Nanobody design against a gammaproteobacterial Rieske domain-containing protein

The nanobody covers a patch of strands and adjoining loops on a Rieske domain-containing protein from Gammaproteobacteria, a surface that mixes hydrophobic, polar and charged side chains. All structures and binding effects described here are predicted by computation, and none has been measured.

Target sequence: MSDQRIVFSEDLQDGELRAIEHEGLHLLISRVAGQYFVTDNLCSHGRVLLSKGKLRGQHIICPLHGARFDVTTGQCLSGPTQQPLKTYPTERSTGELTILLEADESL

Starting nanobody: QVQLVESGGGLVQAEGSLRLSCLVSGDYSYNSWMGWYRQAPGKQREFVARITSGGSTKYADSVRGRFTISKDNSKKTLYLQMGSLQPEDTAVYYCRLLSARSYWGQGTQVTVSS

Predicted starting complex, target first:
Amino acid sequence: MSDQRIVFSEDLQDGELRAIEHEGLHLLISRVAGQYFVTDNLCSHGRVLLSKGKLRGQHIICPLHGARFDVTTGQCLSGPTQQPLKTYPTERSTGELTILLEADESL
Amino acid sequence: QVQLVESGGGLVQAEGSLRLSCLVSGDYSYNSWMGWYRQAPGKQREFVARITSGGSTKYADSVRGRFTISKDNSKKTLYLQMGSLQPEDTAVYYCRLLSARSYWGQGTQVTVSS
Repeated sequence: MSDQRIVFSEDLQDGELRAIEHEGLHLLISRVAGQYFVTDNLCSHGRVLLSKGKLRGQHIICPLHGARFDVTTGQCLSGPTQQPLKTYPTERSTGELTILLEADESL
Repeated sequence: QVQLVESGGGLVQAEGSLRLSCLVSGDYSYNSWMGWYRQAPGKQREFVARITSGGSTKYADSVRGRFTISKDNSKKTLYLQMGSLQPEDTAVYYCRLLSARSYWGQGTQVTVSS
């Protein structure tokens, strides 16, 4: 069973990103305007890591075919498909970022 | 500290409509999911709808096609547009914000009369 939460030590500046792997799950952590955002790190157009691309403002550009995603919403802004990235809820506390991988509060 | 305040509840006749609002205040991540739950007297709180930070929605089967969840990040407000209301929709409706823990509002009463 995969862990439902993971913890990341906050050490990014605005414009920085970090890749995390957890039990086969590939996550992208981005810091934009003082806020952290977490999405899938695999490009929805192919099996390439978005973290290998460049974060420009709140947009990340996939290095394979140049697809552009908004890391704050997961929206695909350009590329051969409109499939968005999955986003993950987070909470900040005392220099840490907790990332919820699977909501377990359904009935 | 995050606070959620629901509004827009009230008494409405069957087949009527209401729009619920939930204002979020405090320091929260826009990377949160938000949702609506409801609790009728003597019953457990049940899921109604949720919206992810990316805008993906999910609905309970009992409300699909009648209710619409939406949000406006610039106003820090979550909405539930409720149409074709029936007496069984009578409940206290709660707003939820899910970061890595849940935050709940104090609820707004919706009463649907026949």

Residues are numbered sequentially along each chain, without an antibody numbering scheme. Each candidate changes the template, meaning the best binder so far, and is ranked against it.

1. L98->E, in CDR3, gives a predicted loss. The leucine rests against target L100, whereas the glutamate variant has no reliably modelled binding position. A charge is probably unwelcome at this hydrophobic contact, and the starting design remains the template.

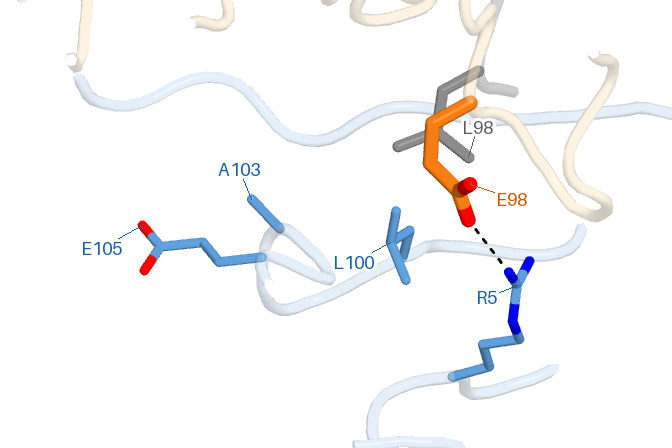
L98->E near target R5, L100, A103 and E105, with the old side chain in gray, the new one in orange and target residues in blue. Here and below, any dashes link polar atoms that lie close in one sampled model; the description keeps to bonds found in a majority of the models.

2. L98->I with S102->H, both in CDR3, ranks lower. In the template, L98 meets target L100 and S102 has no lasting contact. The candidate cannot be placed on the target with confidence, and neither change can be singled out as the cause.

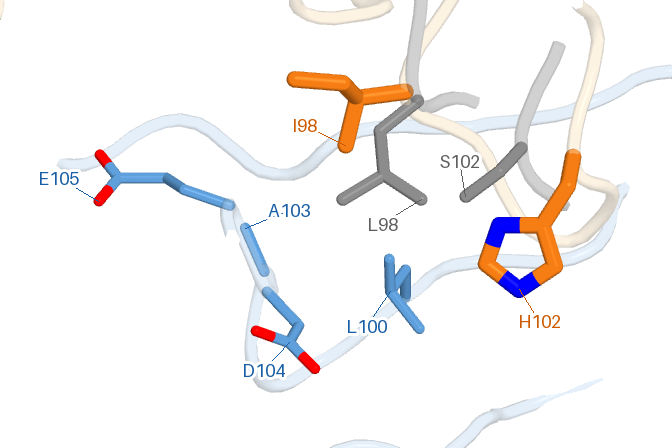
L98->I and S102->H, with target L100, A103, D104 and E105.

3. S32->Y in CDR1 and S56->I in CDR2 together bring a predicted gain. Position 32 stays marginal, grazing target P89 instead of T90, while I56 reaches target P84, where serine had no steady partner. Binder R50 comes against target E105, though N31 loses hydrogen bonds to target Y88 and T90. The new hydrophobic contact at 56 is a plausible contributor, but it is not isolated here. Both changes enter the template.

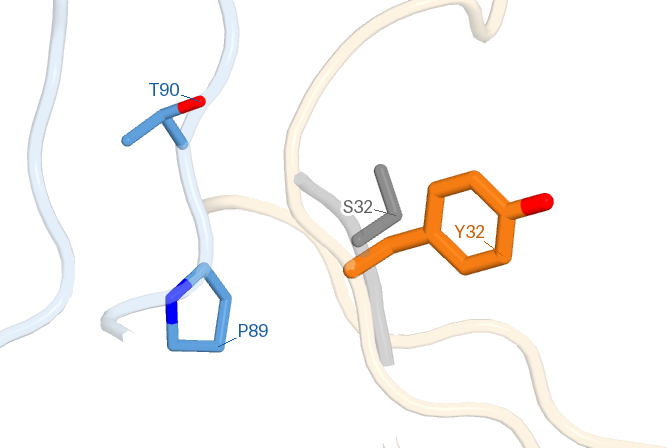
S32->Y beside target P89 and T90.

4. L98->D ranks below the template. Aspartate still touches target L100, but it brings a negative charge close to target D3. Contacts also shift elsewhere, with binder W33 and Y37 losing interactions with target E105. Repulsion and a poorer hydrophobic match could explain the result, as they could for glutamate.

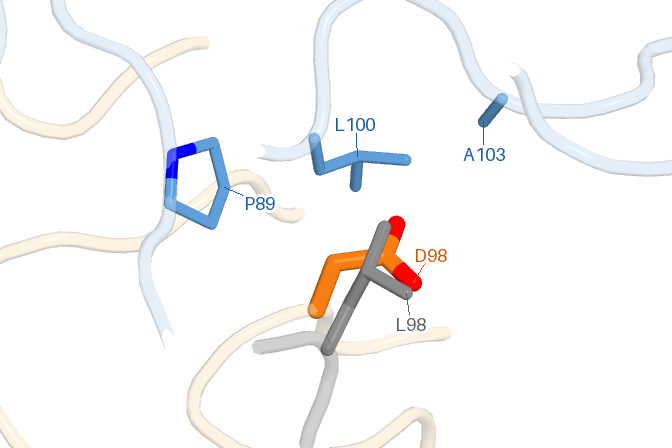
L98->D with target P89, L100 and A103.

5. S99->T, in CDR3, produces a large predicted gain and is carried forward. Both side chains hydrogen-bond to target E91, and the new bonds appear in CDR1: binder S29 to the target T90 backbone, and N31 to target T90 and the Y36 backbone. Some packing against target A103 and E105 is lost. Threonine's extra methyl group may restrain CDR3 in a way that seats CDR1 better.

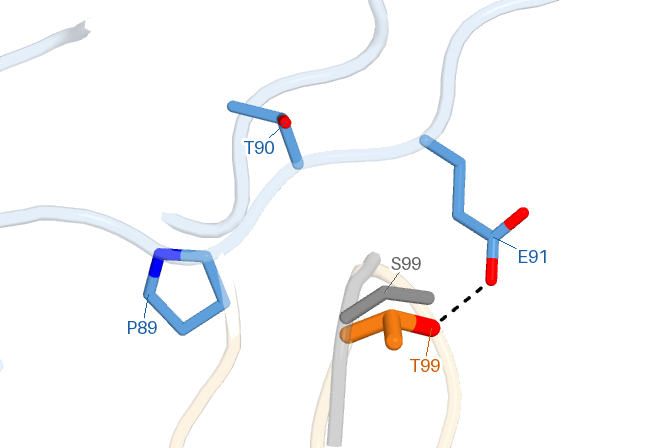
S99->T beside target P89, T90 and E91.

6. With L98->V and T99->I, the binder ranks far lower. Valine shortens the side chain that meets target L100, and isoleucine lacks the hydroxyl that bonds to target E91. Either could matter, but no dependable model of the complex emerges to tell them apart.

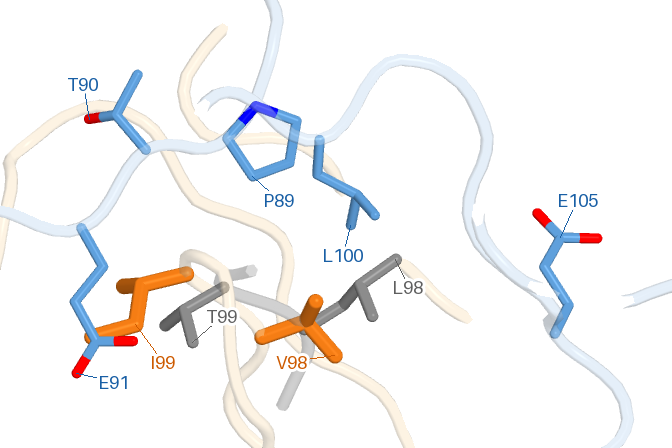
T99->I and L98->V, with target P89, T90, E91, L100 and E105.

7. Y30->L in CDR1 plus A100->L in CDR3 causes a large predicted loss. Y30 lies against target Q35, while its replacement only brushes target T72. The leucine at binder position 100 keeps alanine's contacts with target R5, E91 and T98 and adds target L100. Binder S29 and N31 lose hydrogen bonds to target T90, although CDR2 gains bonds to target T73 and T87. A displaced CDR1 may be the cost, and either change could be responsible.

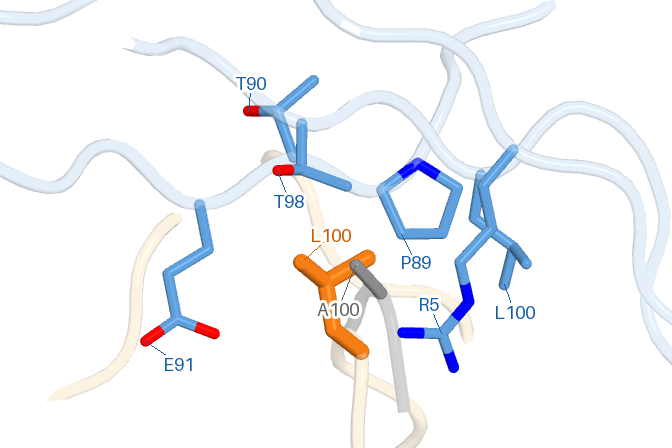
A100->L among target R5, P89, T90, E91, T98 and L100.

8. W33->R in CDR1, paired with K58->W in CDR2, ranks far lower. R33 keeps tryptophan's contact with target P89, bonds to the target T87 backbone and forms a salt bridge with target E105, as does binder R50. However, R33 also sits near the positive charge of target K86, which may offset these additions. Position 58 makes no steady contact before or after, though it may still share in the loss.

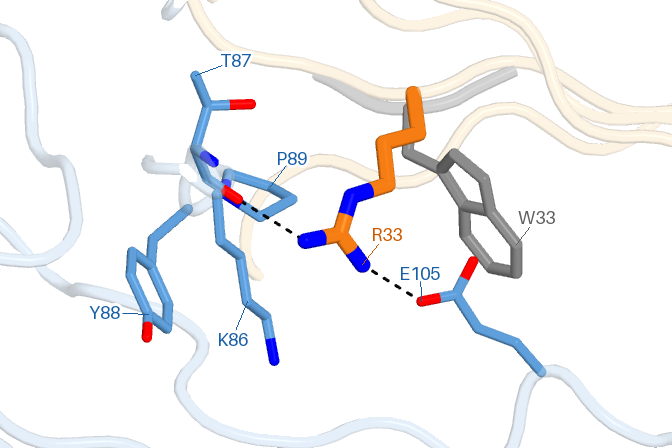
W33->R with target K86, T87, Y88, P89 and E105.

9. L98->I on its own is a predicted loss. Leucine packs against target L100, but isoleucine only skims it and target P89. New contacts from binder W33 to target A103 and from F47 to target E105 do not compensate. Since the two side chains are isomers, shape appears to matter here as well as hydrophobicity.

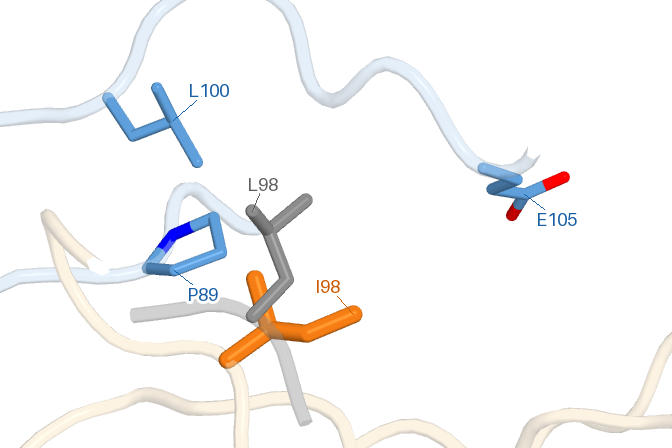
L98->I near target P89, L100 and E105.

10. Combining I56->T with T99->S leads to a large predicted loss. In this template I56 covers target G74, Q75 and P84, whereas threonine scarcely reaches P84. S99 still bonds to target E91, and binder R101 and Y103 gain contacts there, yet N31 loses the bonds to target Y36 and T90 that arrived with T99. Both changes may contribute.

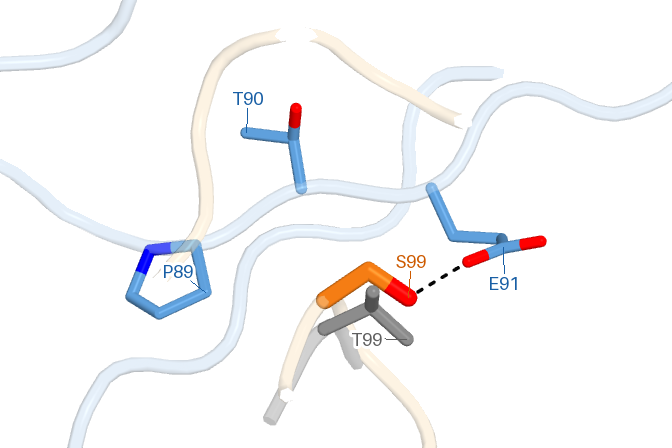
T99->S beside target P89, T90 and E91.

11. N31->Q, in CDR1, leaves the ranking about level. The backbone pairing with target T90 survives, while the longer amide trades bonds to target Y36 and T90 for bonds to the backbone of target V38 and Y88. Its packing moves from target P89 and T90 to F37. The exchange seems roughly even, and the template keeps N31.

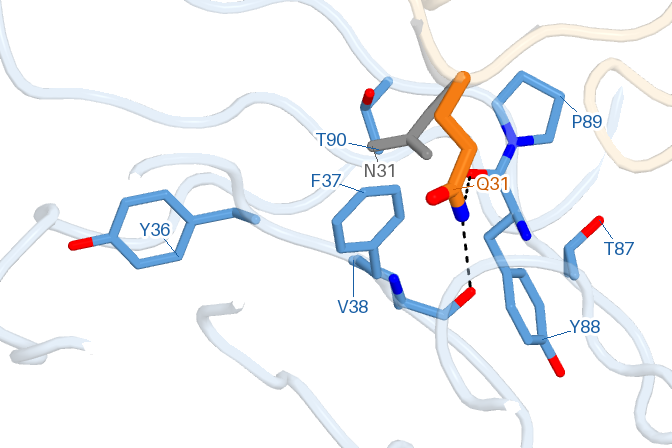
N31->Q among target Y36, F37, V38, Y88, P89 and T90.

12. W33->D, together with R96->N in CDR3, falls far below the template. The changes remove the aromatic ring on target P89 and the arginine that forms a salt bridge with target E105. The candidate's placement is uncertain, so the share of each is unknown.

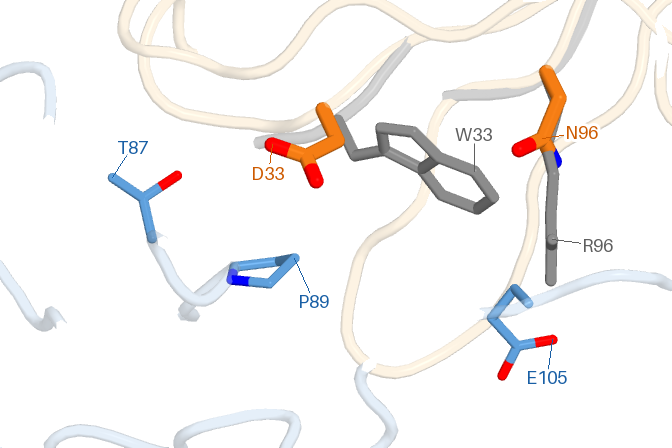
W33->D and R96->N laid onto the template's pose, with target T87, P89 and E105.

13. W33->Y ranks higher and becomes the template. Tyrosine preserves the contact with target P89, adds packing against target A103 and E105, and hydrogen-bonds to the target T87 backbone. Binder F47 also meets target E105. A ring tipped with a hydroxyl seems well suited to a proline with accessible backbone beside it.

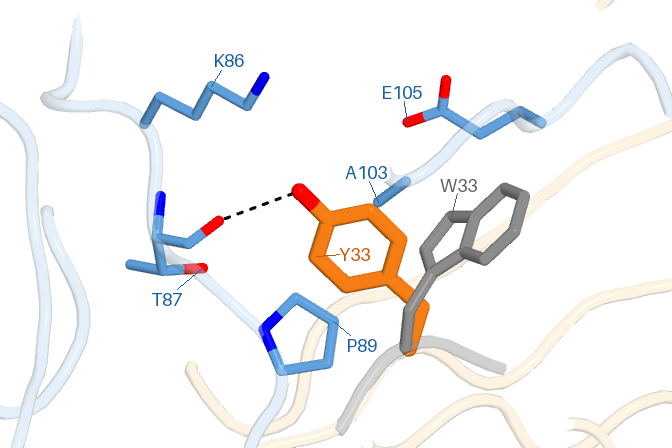
W33->Y with target K86, T87, P89, A103 and E105.

14. R50->Y in CDR2 and A100->I in CDR3 yield a predicted gain, and both are kept. Y50 gives up arginine's salt bridge to target E105 and finds no steady partner. Binder F47 and K58 also lose their E105 contacts, and S29 loses a bond to target T90. I100 retains the backbone bond to target R5 and extends its packing from target E91 and T98 to T90. Fuller coverage of this strand may outweigh the losses, although neither change is tested alone.

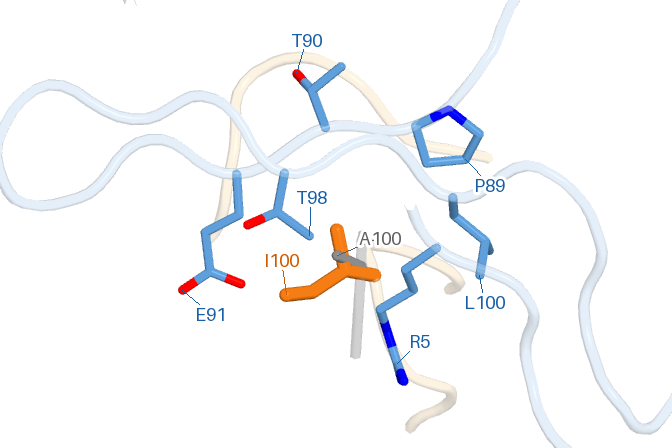
A100->I among target R5, P89, T90, E91, T98 and L100.

15. T99->S, now by itself, ranks far lower. In this template either residue makes only glancing contact with target P89, E91 and L100, so the contacts do not explain the gap. The result mirrors candidate 5 and is consistent with a role for threonine in shaping the loop.

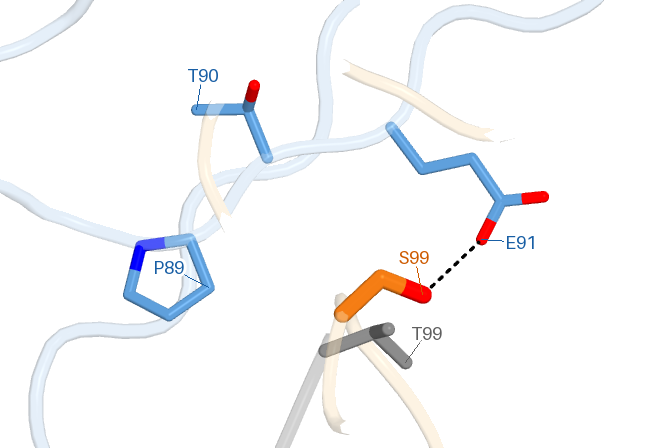
T99->S with target P89, T90 and E91.

16. G54->S, in CDR2, brings a large predicted loss. The glycine backbone hydrogen-bonds to target Q75, and the serine variant settles into no convincing bound arrangement. The loop may need a backbone geometry that favors glycine, or it may lack room for a side chain.

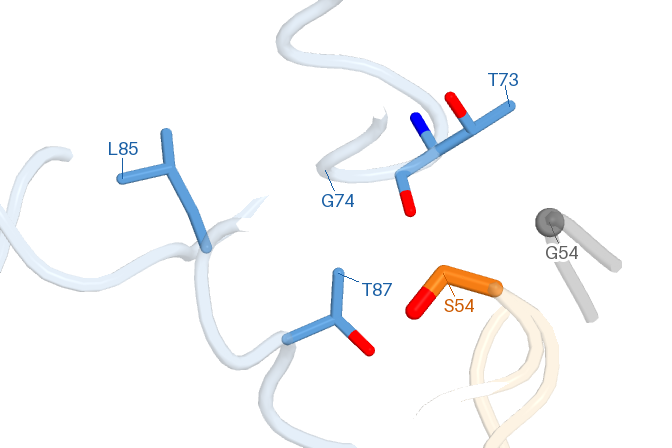
G54->S near target T73, G74, L85 and T87.

17. Y33->R lowers the ranking. Arginine reproduces tyrosine's bond to the target T87 backbone and its contact with target P89, and binder R96 gains a bond to the target L107 backbone. As in candidate 8, however, R33 lies close to target K86, making charge repulsion a likely cost.

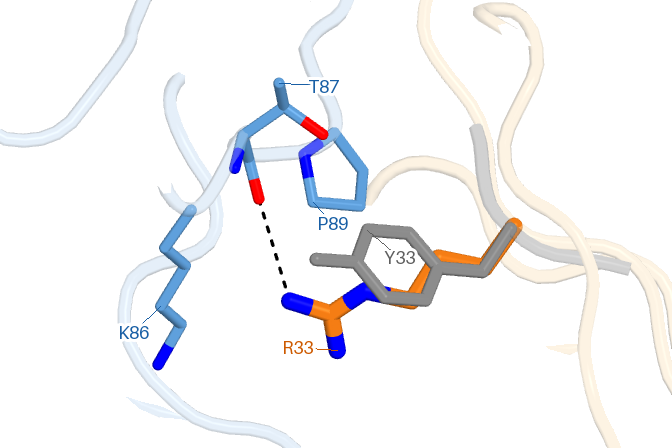
Y33->R beside target K86, T87 and P89.

18. S29->K in CDR1 with R96->S in CDR3 ranks far lower. In the template, S29 bonds to the target T90 backbone, while R96 only grazes target A103 and E105. The modelled complex is too uncertain to show what replaces these contacts or which change matters more.

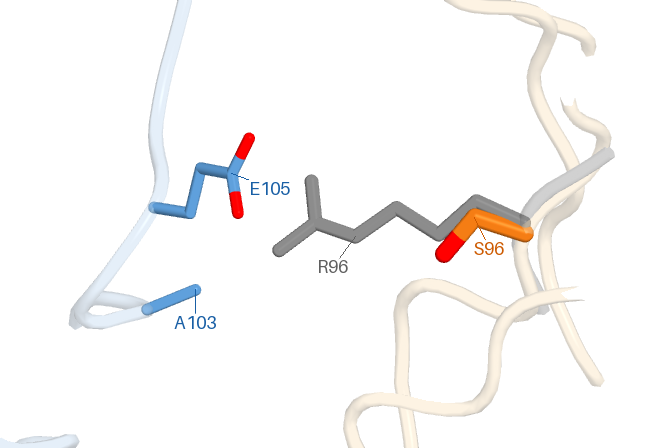
R96->S laid onto the template's pose, with target A103 and E105.

The best design is candidate 14, which carries S32->Y, W33->Y, R50->Y, S56->I, S99->T and A100->I. It ranks far higher than the starting nanobody, and its interface is predicted with confidence.

Final sequence: QVQLVESGGGLVQAEGSLRLSCLVSGDYSYNYYMGWYRQAPGKQREFVAYITSGGITKYADSVRGRFTISKDNSKKTLYLQMGSLQPEDTAVYYCRLLTIRSYWGQGTQVTVSS

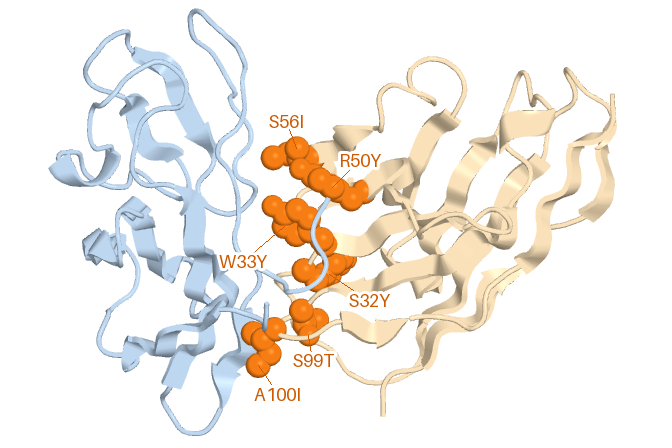
The whole final complex, with the target in pale blue, the binder in pale orange and side chains that differ from the start as orange spheres.

The predictions favor a binder centered on the target stretch from T87 to E91. In CDR1, S29 and N31 hydrogen-bond to target T90, with glutamine about as good as asparagine at 31, and Y30 lies across target Q35, Y36, F37 and R92. Position 33 does best with tyrosine, which both covers target P89 and bonds to the T87 backbone. In CDR2, the favored arrangement is glycine at 54 and a hydrophobic isoleucine at 56, against target G74, Q75 and P84.

In CDR3, the predictions favor leucine at 98 against target P89, L100 and A103, and threonine at 99, whose large advantage over serine holds despite little direct contact. Isoleucine at 100 covers target T90, E91 and T98. Support for binder Y30, I56 and I100 comes only from paired changes, and Y32 and Y50 have no demonstrated benefit of their own.

The predictions argue against acidic residues or isoleucine at binder position 98, serine at 54 or 99, and arginine at 33 near target K86. Salt bridges to target E105 are no dependable route to a predicted gain, and the best design does without them.